# An antibody Fv against trigger factor, swap by swap

The surface this antibody covers combines aromatic side chains and prolines with glycine-rich loops and scattered charges. It belongs to the FKBP-type PPIase domain of trigger factor from Nitratiruptor sp.

Target sequence: GDLVVIDFKGTLEDGSEIEGGSAQNFELRLGSGQFIPGFEEQVEGMKKGETKTIEVTFPEDYPNKELAGKKANFEVTLHTIKEKEKI

Starting Fv: VH: EVQLVESGGGLVQPGGSLRLSCAASGYTFSYMNIHWVRQAPGKGLEWVGMIAVDYGYTRFNPNFKDRFTISADTSKNTAYLQMNSLRAEDTAVYYCATDLHFHRFLHYWGQGTLVTVSS VL: DIQMTQSPSSLSASVGDRVTITCKSSQSLYLSEYKGNALAWYQQKPGKAPKLLIYWANKLESGVPSRFSGSGSGTDFTLTISSLQPEDFATYYCQQAYIELLTFGQGTKVEIK

The two are predicted to dock like this:
Amino acid sequence: GDLVVIDFKGTLEDGSEIEGGSAQNFELRLGSGQFIPGFEEQVEGMKKGETKTIEVTFPEDYPNKELAGKKANFEVTLHTIKEKEKI
Amino acid sequence: EVQLVESGGGLVQPGGSLRLSCAASGYTFSYMNIHWVRQAPGKGLEWVGMIAVDYGYTRFNPNFKDRFTISADTSKNTAYLQMNSLRAEDTAVYYCATDLHFHRFLHYWGQGTLVTVSS
Amino acid sequence: DIQMTQSPSSLSASVGDRVTITCKSSQSLYLSEYKGNALAWYQQKPGKAPKLLIYWANKLESGVPSRFSGSGSGTDFTLTISSLQPEDFATYYCQQAYIELLTFGQGTKVEIK
């Protein structure tokens, strides 16, 4: 997967912010599983400078009970697409 | 509750192969990121690699130089660590563990399975 | 690679003692976007799997007693047990999550005096 630099801000359906669910200039390796399934697929194919609202749903049995079963909206801005880098 | 149970450990000769299993439950398996961590007798912890189950994406500690692969079978809620060309220094307890996304902190661990590589 | 070095390698203490363990990383673990450090502490008892105690350097995992606390930033981190209990005699590991290649400190064994 590509390494991308994104801003993201996650909110639940009631408008409350998700703790740890927002960042600016975050480096994400697509496909790494750093976000729950459904998120990274929607970032895939975004273009530099694009902003997109991504909806994901946490499974009912998710161990973080504050998130379990809830829908979340992430406003994502893609800044840069980096090549695979040595880390 | 998240539960991880490793199996498949045992005695194997140098140069041999062994497949370890990590049976997982407690939330939707396809959402899990499964990590393998090993611990040689009397030694510390060494990260082996991980799989993001839904994507099938894997990452490995470069110290294993393509000798190990990680896979998952969603029909069995099981992740696997395939170890090839085993060496004496691969003798260790092998744990599987999960993170909870957004971070690579290992919140849940299995009890481990022992692999002994010896003539 | 990010190397993690713990001090001391072992220590002896009595029940009720305040115990401090340090962990140094070969580079900063601070993530400004999260206003946090990508560092965790684990406890491991003989014959058992590690157990997560602290994540993000100072956040207590659910179910972990409040006598455990984490502090530090950048390259220098500390795990503190404010009043050592009999069940706290164990080996403790720090772990960085700054990069995908996860690495652990070599461990600190806490023994009964």

Every structure and binding outcome here is predicted by computer, and none is measured. Antibody residues are marked heavy or light and numbered sequentially along each chain; unmarked residues belong to the target. Each variant makes one swap in the baseline, the best design so far, and is compared with it.

## Variant 1

Problem: What does heavy F102L, replacing an aromatic ring in CDR-H3, do?

Solution: Predicted affinity holds about level, and the baseline stays. Phenylalanine rests against F35, F58 and F74. Leucine loses those contacts but keeps the backbone hydrogen bond with Q34. Gains elsewhere, including a salt bridge from heavy R59 to E85, may offset the loss.

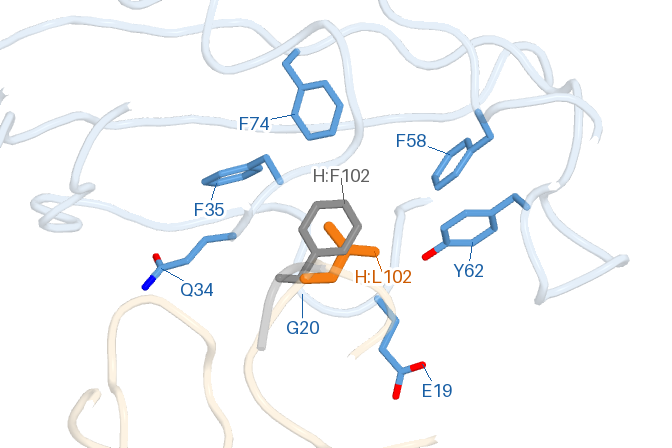
Heavy F102L, old side chain gray and new orange, with target Q34, F35, F58 and F74 in blue. Throughout, dashed lines are the polar contacts of just the one model drawn; the description keeps to bonds found in a majority of the models.

## Variant 2

Problem: Heavy R104P puts proline into CDR-H3. How does it compare?

Solution: The prediction is about even, so arginine remains. Its hydrogen bond to the S32 backbone disappears, and proline finds no lasting partner on the target. That bond appears dispensable in this baseline.

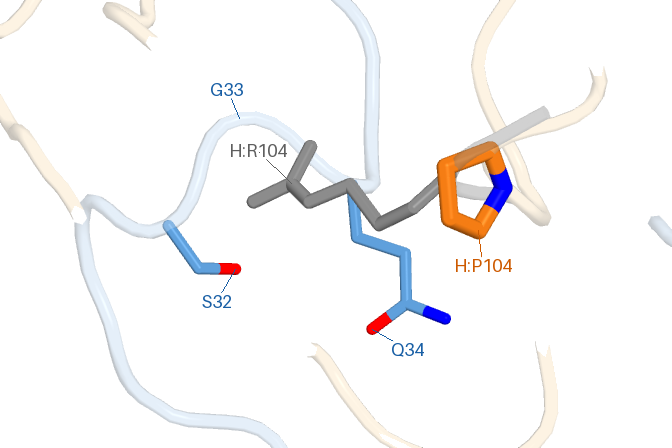
Heavy R104P beside target S32, G33 and Q34.

## Variant 3

Problem: Heavy D54R reverses a charge in CDR-H2. What follows?

Solution: Predicted affinity rises, and the swap enters the baseline. Both side chains touch P37, but aspartate holds a negative charge near E41, whereas arginine forms a salt bridge with it. Turning repulsion into attraction is the likely benefit. Heavy N33 also gains a hydrogen bond to the Q34 backbone.

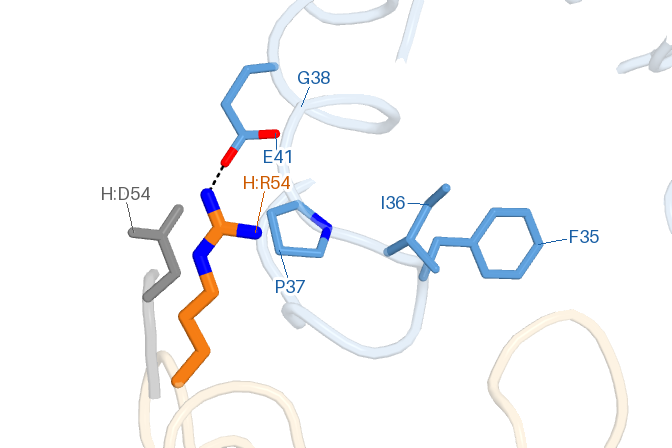
Heavy D54R with target P37 and E41.

## Variant 4

Problem: How does light E33K, a charge reversal in CDR-L1, fare?

Solution: It comes out ahead in the prediction and is carried forward. Glutamate simply lies against Q24. Lysine reaches D7 and forms a salt bridge, while its backbone hydrogen-bonds to Q24. A long, positive side chain seems well matched to this acidic spot on a target strand.

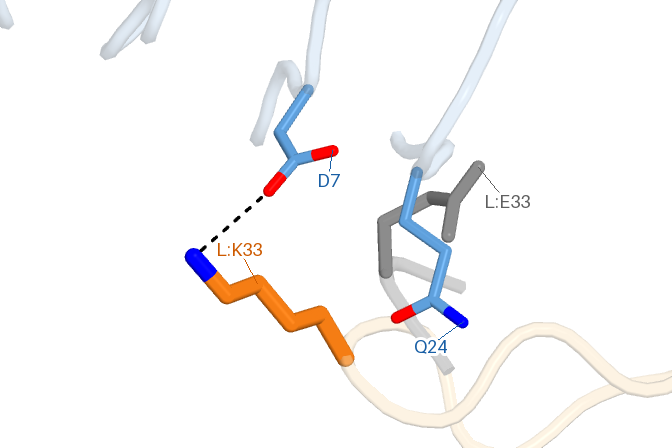
Light E33K near target D7 and Q24, with the old binder overlaid on the new pose.

## Variant 5

Problem: Heavy R54Y brings an aromatic ring to CDR-H2. What is the effect?

Solution: Predicted affinity falls, so arginine stays. Both residues contact P37, but the pose shifts, and heavy N33 trades its backbone partner Q34 for G33. Losing the positive charge near E41 may matter, although the baseline shows no steady salt bridge in this comparison.

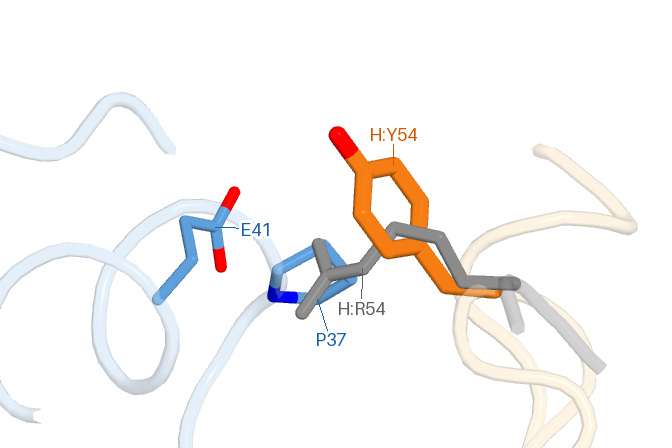
Heavy R54Y near target P37 and E41, with the old binder overlaid on the new pose.

## Variant 6

Problem: What happens when heavy A52H enlarges a CDR-H2 side chain?

Solution: The variant comes out far behind in the prediction and is dropped. Alanine sits against Q34. With histidine, the complex cannot be placed reliably, so its contacts offer no explanation. Crowding by the larger ring is one possibility.

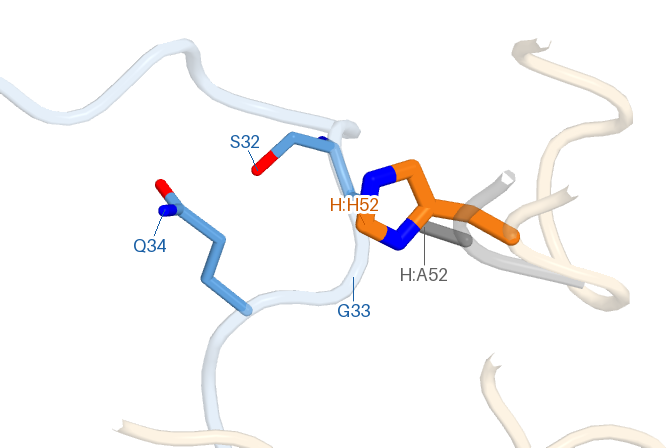
Heavy A52H beside target S32, G33 and Q34.

## Variant 7

Problem: Light W56Y exchanges aromatics in CDR-L2. Does it matter?

Solution: Predicted affinity rises, making this the baseline. Either ring lies against G20, and neighbouring light Y55 now hydrogen-bonds to E19. The smaller ring may let this part of the antibody settle better against the target loop.

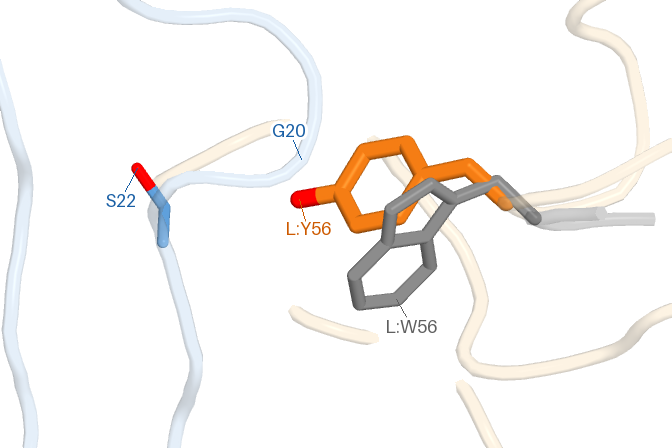
Light W56Y with target G20 and S22.

## Variant 8

Problem: Heavy Y57R adds a positive charge to CDR-H2. How does it fare?

Solution: Predicted affinity falls steeply, and tyrosine is kept. Its ring spans R29, S32 and Q34. Arginine retains only the S32 packing and brings its charge close to R29, as heavy R59 now does too. Repulsion probably compounds the lost packing.

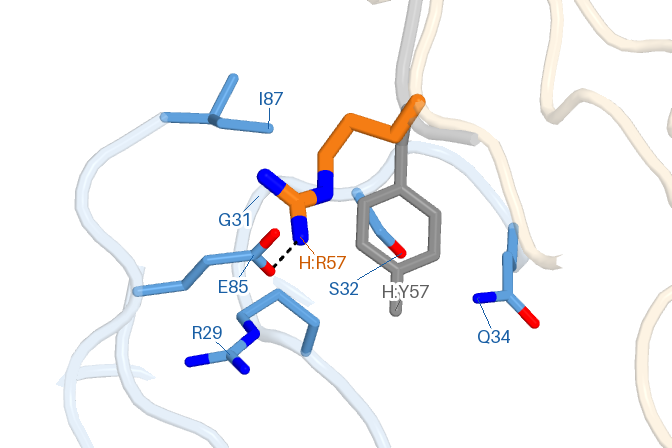
Heavy Y57R with target R29, S32 and Q34.

## Variant 9

Problem: What comes of heavy Y27I, a branched aliphatic residue in CDR-H1?

Solution: It lands far behind in the prediction, leaving the baseline unchanged. Tyrosine covers P59, D61, Y62 and P63, while isoleucine reaches only the last two. Heavy H103 also loses S22 and A23. Aromatic rings stack well against prolines, so hydrophobicity alone may be insufficient here.

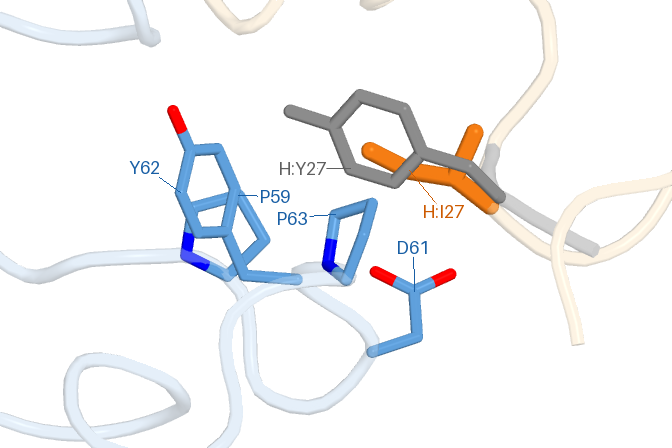
Heavy Y27I with target P59, D61, Y62 and P63.

## Variant 10

Problem: Heavy L100H places a polar ring in CDR-H3. What changes?

Solution: Predicted affinity falls, and leucine remains. Both residues touch P63 and hydrogen-bond to Y62 through their backbone, so the local contacts do not explain the result. Farther away, heavy H103 loses S22 and A23 while light K35 gains a salt bridge with E17.

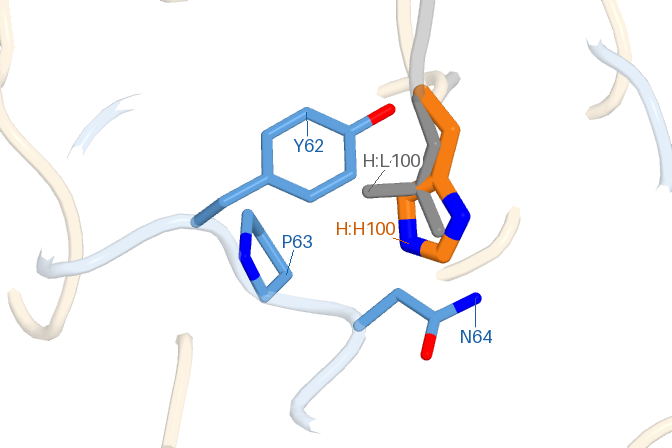
Heavy L100H beside target Y62, P63 and N64.

## Variant 11

Problem: How does heavy N33S, shortening a polar CDR-H1 side chain, compare?

Solution: It comes out behind in the prediction and is set aside. Asparagine rests on Q34 and hydrogen-bonds to its backbone, whereas serine only grazes it. Serine is probably too short, and a new bond from light E100 to Q34 does not appear to compensate.

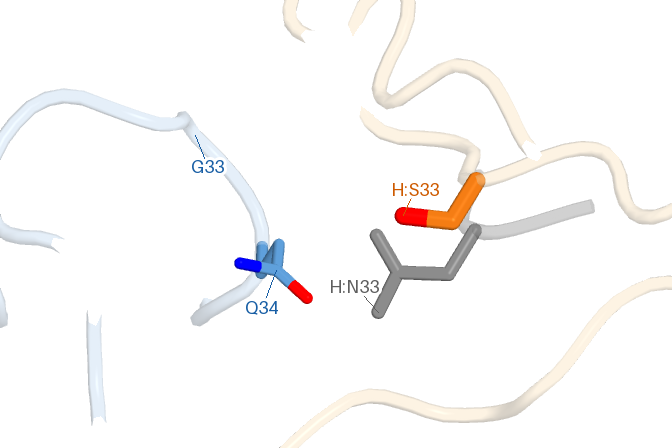
Heavy N33S with target G33 and Q34.

## Variant 12

Problem: Heavy H101M puts a flexible, nonpolar chain in CDR-H3. What results?

Solution: Predicted affinity falls, so histidine stays. Methionine preserves the packing against F35, I36 and Y62 but lacks the hydrogen bond to the Q34 backbone. The salt bridge from heavy R54 to E41 also disappears. This site seems to favor a side chain that both fills space and donates a hydrogen bond.

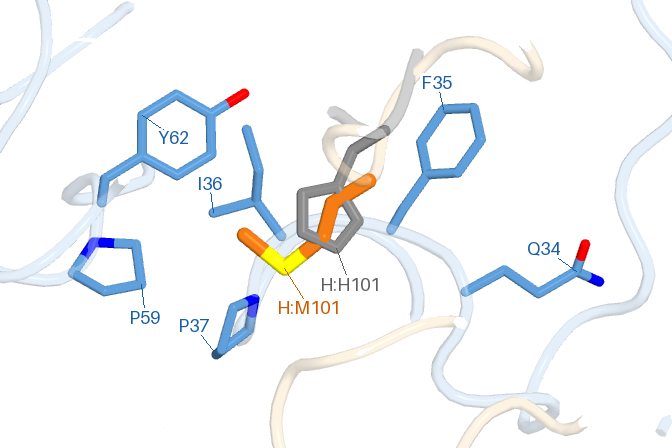
Heavy H101M among target Q34, F35, I36 and Y62.

## Variant 13

Problem: Light G36N adds a side chain in CDR-L1. What does it do?

Solution: The variant comes out ahead in the prediction and becomes the baseline. Glycine has no stable target contact, and asparagine only brushes S22. The benefit may be indirect: light K33 gains packing against Q24, light Y34 against D7 and heavy L100 against Y62. Other contacts are lost, however, so the cause is uncertain.

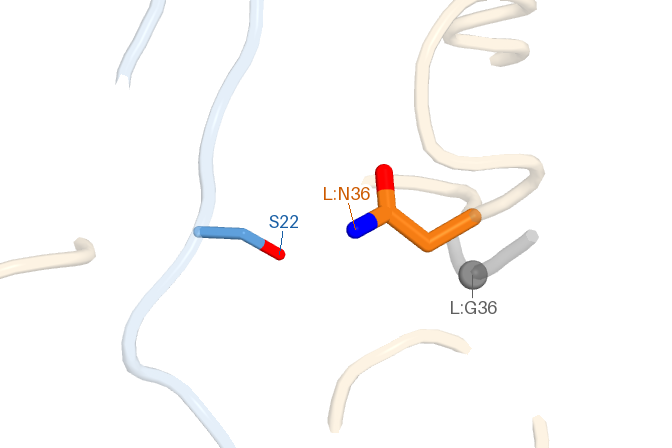
Light G36N beside target S22.

## Variant 14

Problem: What happens when light Y56G removes a CDR-L2 ring?

Solution: Predicted affinity is about unchanged, and the baseline keeps tyrosine. Glycine gives up both the G20 contact and a hydrogen bond to the S22 backbone. This suggests that light W56Y helps more by removing tryptophan's bulk than through anything tyrosine adds.

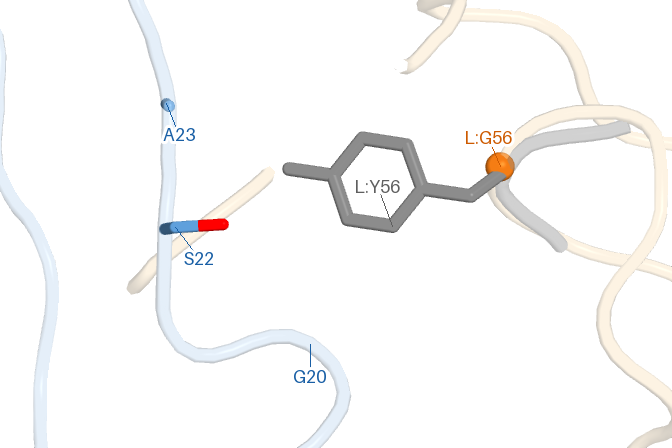
Light Y56G with target G20, S22 and A23.

## Variant 15

Problem: What happens when heavy Y27G removes a CDR-H1 ring?

Solution: Predicted affinity falls sharply, and the swap is discarded. Tyrosine's spread across P59, D61, Y62 and P63 shrinks to a faint touch on D61, and heavy L100 loses its packing against Y62. As with isoleucine, reduced coverage of this loop is the likely cost.

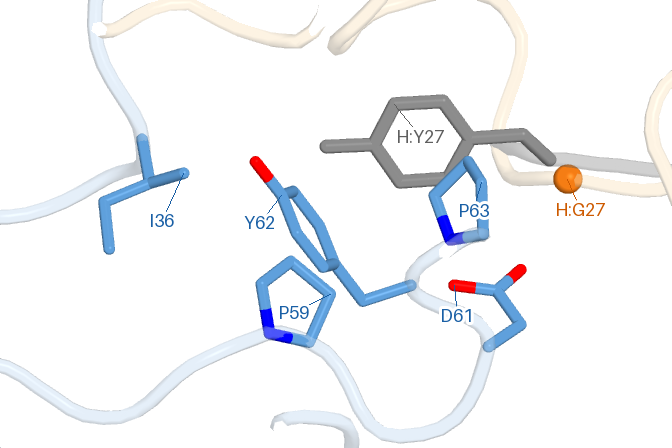
Heavy Y27G with target P59, D61, Y62 and P63.

## Variant 16

Problem: Heavy Y108F removes a hydroxyl in CDR-H3. How does it compare?

Solution: The two run about level in the prediction, so the baseline stands. Either ring meets P63, suggesting the hydroxyl adds little. The salt bridge from heavy R54 to E41 drops out without an evident penalty, so heavy D54R may owe part of its benefit simply to relieving repulsion.

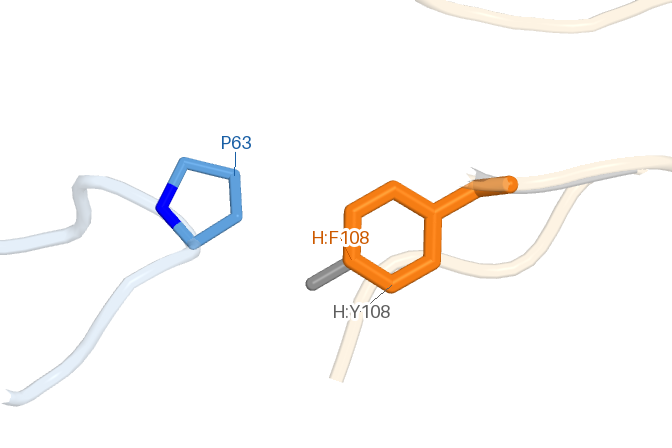
Heavy Y108F beside target P63.

## What this target wants

The best design is variant 13, which carries heavy D54R with light E33K, light G36N and light W56Y. It comes out far ahead of the start in the prediction, with a confidently modelled interface.

Final Fv: VH: EVQLVESGGGLVQPGGSLRLSCAASGYTFSYMNIHWVRQAPGKGLEWVGMIAVRYGYTRFNPNFKDRFTISADTSKNTAYLQMNSLRAEDTAVYYCATDLHFHRFLHYWGQGTLVTVSS VL: DIQMTQSPSSLSASVGDRVTITCKSSQSLYLSKYKNNALAWYQQKPGKAPKLLIYYANKLESGVPSRFSGSGSGTDFTLTISSLQPEDFATYYCQQAYIELLTFGQGTKVEIK

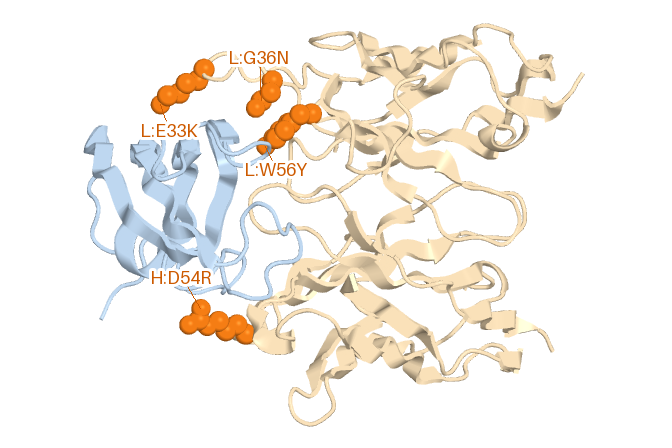
The final complex, target pale blue and binder pale orange, with side chains that differ from the start as orange spheres.

The predictions favor a broad aromatic ring at heavy 27 and leucine at heavy 100 against the loop from P59 to P63. Around Q34, they favor hydrogen bonds to the target backbone from heavy N33 and heavy H101, a small residue at heavy 52 and tyrosine at heavy 57. Positive side chains suit heavy 54 near E41 and light 33 near D7. Asparagine is preferred over glycine at light 36, and something smaller than tryptophan at light 56. Heavy 102, 104 and 108 each tolerate the one swap tried, despite contacting the target.

The largest predicted penalties mark what to avoid: losing the ring at heavy 27, adding bulk at heavy 52, and replacing heavy Y57 with a positive charge beside R29.